# Nanobody design review: gamma carboxymuconolactone decarboxylase

Target, gamma carboxymuconolactone decarboxylase: MNEQDLYERGLDVRRDVLGAEYVDSGLAEADDFMMTFQRAVTELAWGYAWSRPGLDRTTRAILTLGILAGLGRHQELGIYTKGAIRNGVTIDEIKEILVHVTAYCGTPAGRQAFLAAHGSLKEAGALP

Starting nanobody: EVQLVESGGGLVQAGGSLRLSCVASGITIDDSQIAWYRQPPGNERDWVATIYKDNTILADSVKGRFTVSRDNAKNTLYLQMNSLEPEDTATYYCWDSNNKIWGQGTLVTVSS

The site comprises the target's helix-and-loop stretch from Ile85 to Glu93, its C-terminal tail, and the nearby Asp16 and Glu21. The nanobody meets it with all three CDRs and several framework residues. Numbering runs sequentially along each chain rather than by an antibody scheme.

All structures and binding outcomes here are computed, not measured. Each step makes one or two swaps in the working design, the best nanobody so far, and is judged against it.

## 1. Position 50

Glycine goes in place of the nanobody's Thr50, a CDR2 residue resting against the target's Ile85. Incorporating it is predicted to reduce affinity sharply. No reliable binding pose emerges, possibly because glycine leaves nothing to cover Ile85.

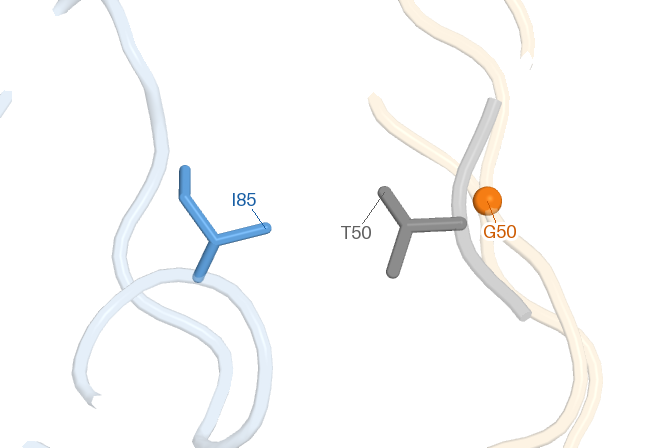
Glycine in place of Thr50 near Ile85, with the old side chain gray, the new residue orange and the target blue. In every panel, a dashed line is a polar contact in that particular model; the text counts only contacts that most of the models share.

## 2. Positions 50 and 52

CDR2 takes glutamate in place of Thr50 and histidine in place of Tyr52, which touch the target's Ile85 and Ile91 respectively. The prediction for this pair is strongly unfavorable, with no dependable pose. More polar groups may suit the isoleucines poorly, but the two effects cannot be separated.

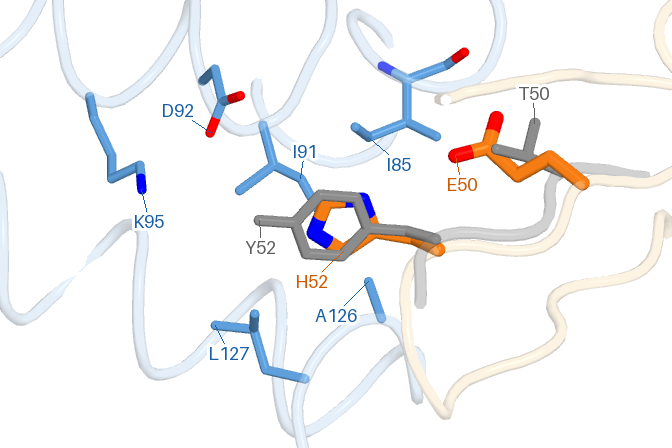
Glutamate at 50 and histidine at 52, overlaid on the earlier pose near the target's Ile85 and Ile91.

## 3. Position 52

Proline goes in place of Tyr52, whose ring lies on the target's Ile91. The model says this greatly weakens the interface, and it cannot place the nanobody with confidence. Proline removes the aromatic surface and may distort CDR2.

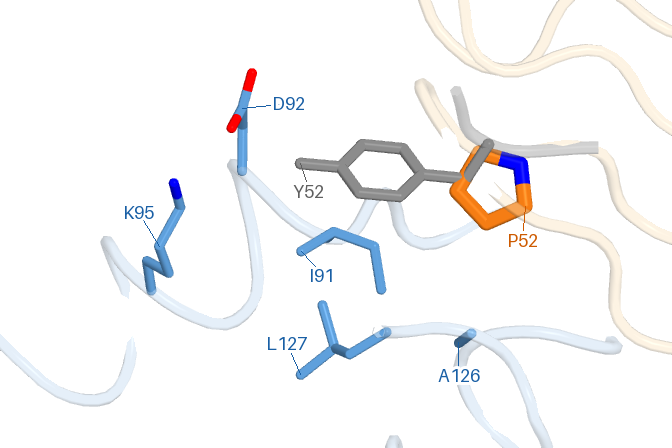
Proline in place of Tyr52, near the target's Ile91, Asp92 and Leu127.

## 4. Position 33

Leucine goes in place of Gln33 in CDR1, which hydrogen-bonds to the target's backbone at Val89 and Ile91 and leans on Thr90. Set against the working design, this variant is a much weaker predicted binder, without a credible pose. Leucine's side chain cannot make those hydrogen bonds, a likely cause.

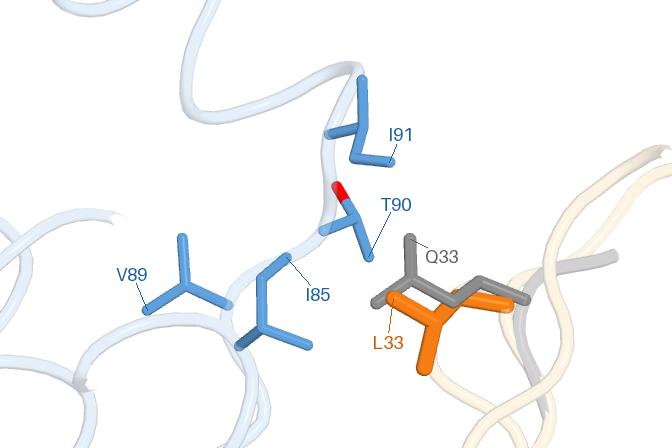
Leucine in place of Gln33, overlaid on the earlier pose beside the target's Val89, Thr90 and Ile91.

## 5. Positions 33 and 100

Asparagine goes in place of Gln33, and arginine in place of Lys100 in CDR3. The lysine forms a salt bridge with the target's Glu93 and a hydrogen bond to its Gly88 backbone. Incorporating both is expected to cut affinity severely. The pose becomes uncertain. Both swaps keep the chemical class but change the reach, and either could be responsible.

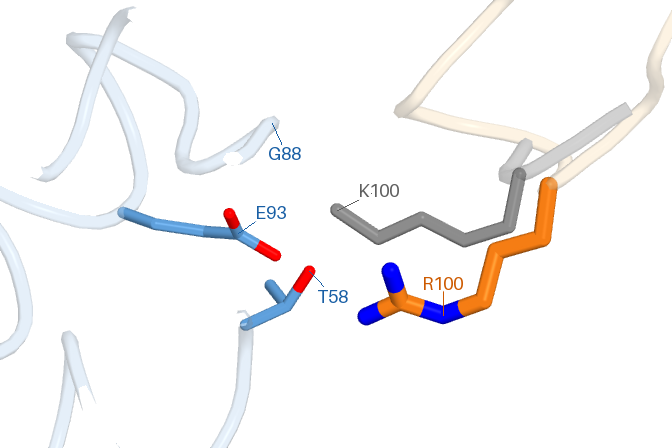
Arginine in place of Lys100, overlaid on the earlier pose near the target's Gly88 and Glu93.

## 6. Positions 57 and 97

Valine goes in place of Ile57 in CDR2, which touches the target's Ala126, and alanine in place of Ser97 in CDR3, which grazes Gly88 and Thr90. The computed effect is favorable, and both swaps enter the working design.

Val57 contacts Ala124 as well as Ala126, Ala97 remains peripheral, and the nanobody's Trp95 now rests on Gly88. The smaller valine may let the tail sit more snugly, though neither swap can be credited alone.

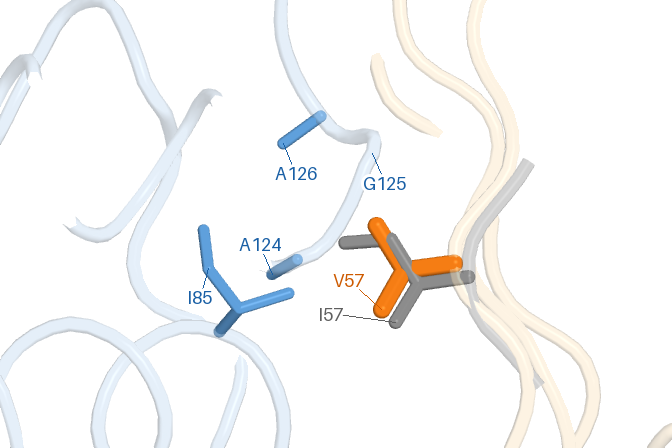
Valine in place of Ile57, near the target's Ala124 and Ala126.

## 7. Position 55

Valine goes in place of Asn55 in CDR2, which lies against the target's Ala126 and Leu127. The model says this weakens the interface substantially.

Val55 touches Ile91 instead of the tail. The nanobody's Tyr52 loses Leu127, and its Lys100 loses the Gly88 hydrogen bond. Its Asp46 leaves the like-charged Asp16 and pairs with Arg86, but this apparently fails to offset the shifted fit.

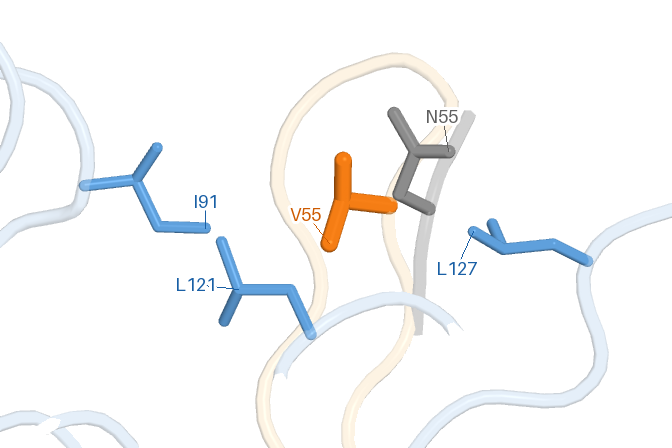
Valine in place of Asn55 near the target's Ile91 and Leu127, with the old binder overlaid on the new pose.

## 8. Position 33

Asparagine alone goes in place of Gln33, the partner of the target's Val89 and Ile91 backbone. This variant is predicted to bind far more weakly than the working design, with no trustworthy pose. Its amide, one carbon shorter, probably cannot reach both partners. This swap could account for step 5, leaving Arg100 unjudged.

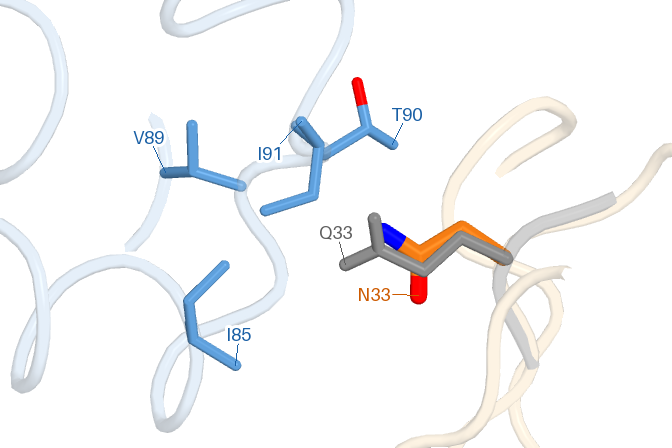
Asparagine in place of Gln33, overlaid on the earlier pose beside the target's Val89 and Ile91.

## 9. Positions 52 and 59

CDR2 takes tryptophan in place of Tyr52 and aspartate in place of Ala59. The tyrosine now touches the target's Ile91 and Leu127 and hydrogen-bonds to Asp92, while the alanine has no stable partner. Incorporating the pair is predicted to boost affinity, and both carry forward.

Trp52 keeps Ile91 but gives up Leu127 and the hydrogen bond. Asp59 forms a salt bridge with the target's Arg86, a plausible gain despite the like-charged Glu21 nearby.

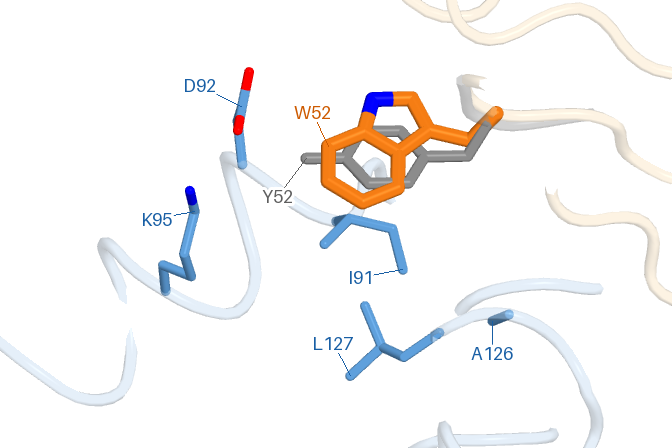
Tryptophan in place of Tyr52, near the target's Ile91, Asp92 and Leu127.

## 10. Positions 55 and 57

Tyrosine goes in place of Asn55 and alanine in place of Val57, which together cover the target's Ala124, Ala126 and Leu127. The predicted effect is heavily unfavorable.

Tyr55 adds Pro128, and the nanobody's Thr56 gains a backbone hydrogen bond with Gly125, but Ala57 loses Ala126. Either the bulky ring or the reduced packing could be the cost.

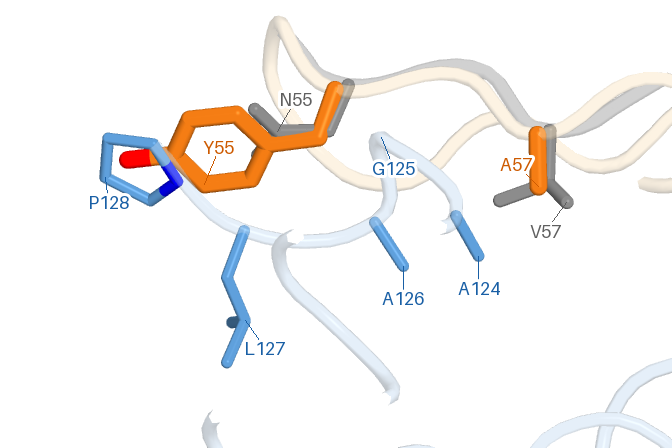
Tyrosine in place of Asn55 and alanine in place of Val57, along the target's Ala124 to Pro128.

## 11. Positions 50 and 55

Arginine goes in place of Thr50, the partner of the target's Ile85, and methionine in place of Asn55, beside Ala126 and Leu127. The model says the pair greatly weakens the interface.

Arg50 keeps Ile85 and hydrogen-bonds to the Ala126 backbone. Met55 trades Ala126 for Pro128, and the nanobody's Val57 loses Ala124. The longer side chains may displace the tail.

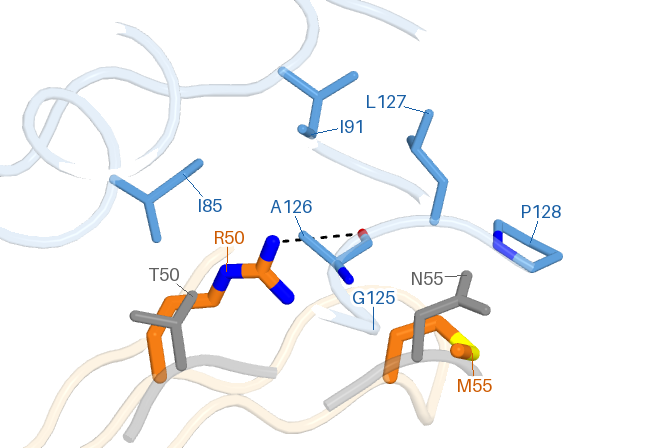
Arginine in place of Thr50 and methionine in place of Asn55, near the target's Ile85, Ala126 and Leu127.

## 12. Position 95

Tyrosine goes in place of Trp95 in CDR3, which rests on the target's Gly88. This variant is a stronger predicted binder and becomes the working design.

Tyr95 only brushes Gly88, and the nanobody's Asp59 is no longer close to Glu21. Less crowding or repulsion may help, but the contacts offer no clear explanation.

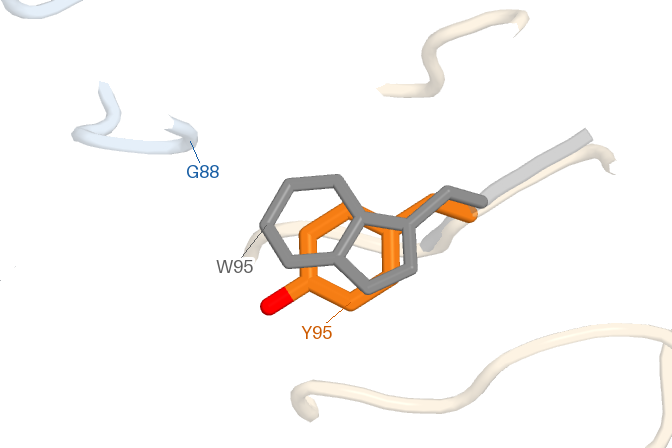
Tyrosine in place of Trp95, beside the target's Gly88.

## 13. Positions 55 and 95

Tyrosine goes in place of Asn55, beside the target's Ala126 and Leu127, and arginine in place of Tyr95, at the edge of Gly88. Incorporating both is expected to lower affinity sharply.

Tyr55 again reaches Pro128, Arg95 hardly meets Gly88, and the nanobody's Tyr37 loses a hydrogen bond to the Gly88 backbone. Tyr55 is suspect because it also appears in step 10, but it is never tested alone.

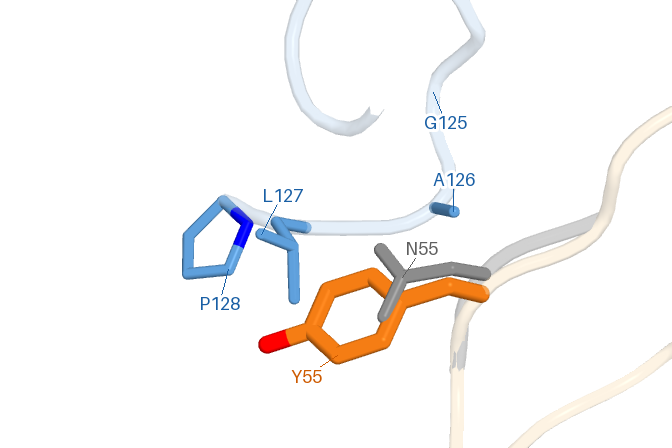
Tyrosine in place of Asn55, near the target's Ala126, Leu127 and Pro128.

## 14. Position 33

Tryptophan goes in place of Gln33, which holds the target's backbone at Val89 and Ile91. The computed effect is strongly unfavorable, and no convincing pose remains. The rigid indole probably cannot reproduce glutamine's hydrogen bonds and may crowd the loop.

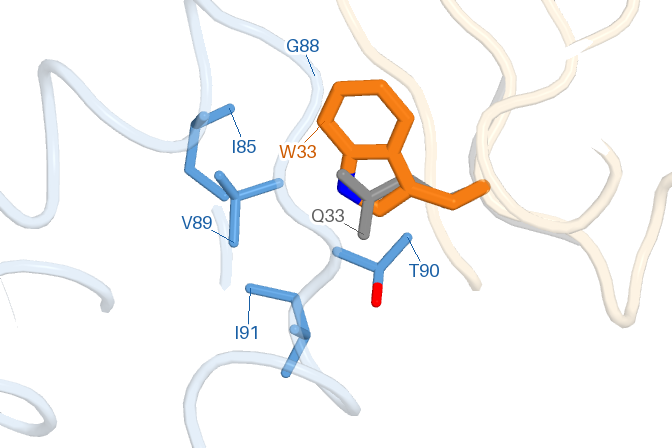
Tryptophan in place of Gln33, overlaid on the earlier pose beside the target's Gly88 to Ile91.

## 15. Positions 33 and 57

Valine goes in place of Gln33, bonded to the target's backbone, and histidine in place of Val57, which touches Ala124 and Ala126. The model says these severely weaken the interface, leaving the pose unresolved. Losing glutamine is probably enough, judging by steps 4, 8 and 14, so histidine's effect is unknown.

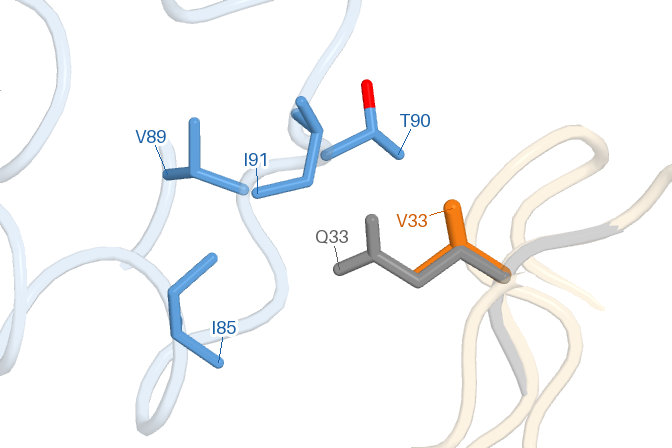
Valine in place of Gln33, overlaid on the earlier pose near the target's Val89, Thr90 and Ile91.

## 16. Positions 30 and 52

Arginine goes in place of Asp30, a CDR1 residue with no lasting target contact, and tyrosine in place of Trp52, which now touches the target's Ile91 and Asp92. The variant is predicted to bind about as well as the working design, which stays unchanged.

Arg30 finds no partner either. Tyr52 keeps Ile91 and recovers Leu127 and the Asp92 hydrogen bond, perhaps balancing its smaller ring.

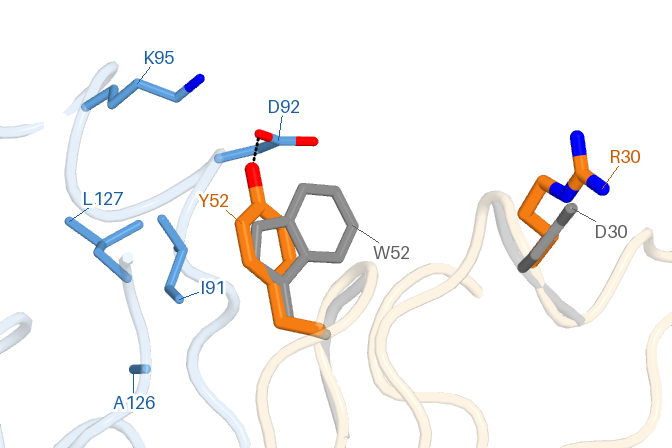
Arginine in place of Asp30 and tyrosine in place of Trp52, with the target's Ile91, Asp92 and Leu127.

## 17. Position 52

Tyrosine alone goes in place of Trp52, against the target's Ile91 and Asp92. Incorporating it is predicted to leave affinity about the same, so Trp52 stays.

Tyr52 makes the same contacts as in step 16. The two rings appear interchangeable, which points to Asp59 as the likelier source of step 9's gain.

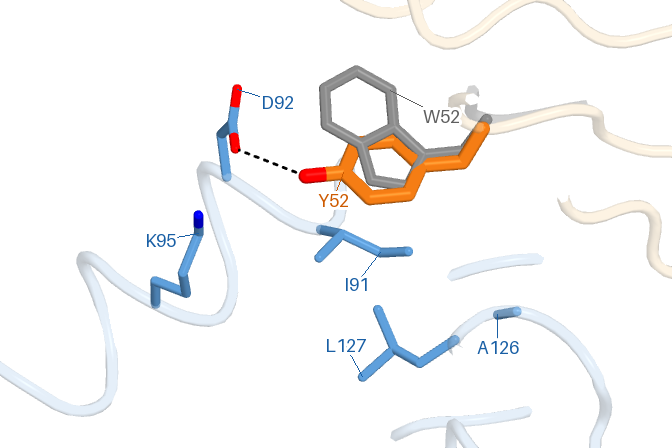
Tyrosine in place of Trp52, near the target's Ile91, Asp92 and Leu127.

## The resulting design

The best design overall comes from step 12: EVQLVESGGGLVQAGGSLRLSCVASGITIDDSQIAWYRQPPGNERDWVATIWKDNTVLDDSVKGRFTVSRDNAKNTLYLQMNSLEPEDTATYYCYDANNKIWGQGTLVTVSS

It carries Trp52, Val57, Asp59, Tyr95 and Ala97. Its interface is confidently modelled, and its predicted binding is far better than the starting nanobody's.

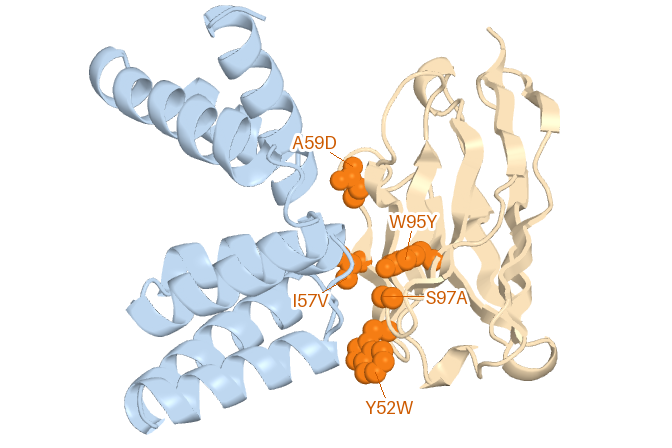
The final complex, with the target pale blue, the nanobody pale orange and the changed side chains as orange spheres.

## What this target wants

The predictions favor glutamine at nanobody position 33, bonded to the target's Val89 and Ile91 backbone. Every replacement tried, even asparagine, leaves the pose uncertain. The nanobody's Tyr37 adds backbone hydrogen bonds at Arg86 and Gly88, and its Trp47 lies against Arg86, though neither is varied.

In CDR2, they favor threonine at 50 on the target's Ile85, tyrosine or tryptophan at 52 on Ile91, and compact Asn55 and Val57 along the tail. In CDR3, tyrosine is preferred to tryptophan at 95.

The preferred design has three salt bridges: the nanobody's Asp59, Lys100 and Glu44 pair with the target's Arg86, Glu93 and Arg57 respectively. Its Asp46 and Asp60 still sit near the target's acidic Asp16 and Glu21, and changing them is untested.

The predictions argue against replacing Gln33, putting glycine at 50 or proline at 52, and using valine at 55. Long or bulky residues at 50 and 55 also fare poorly, although only paired swaps test them and some add contacts.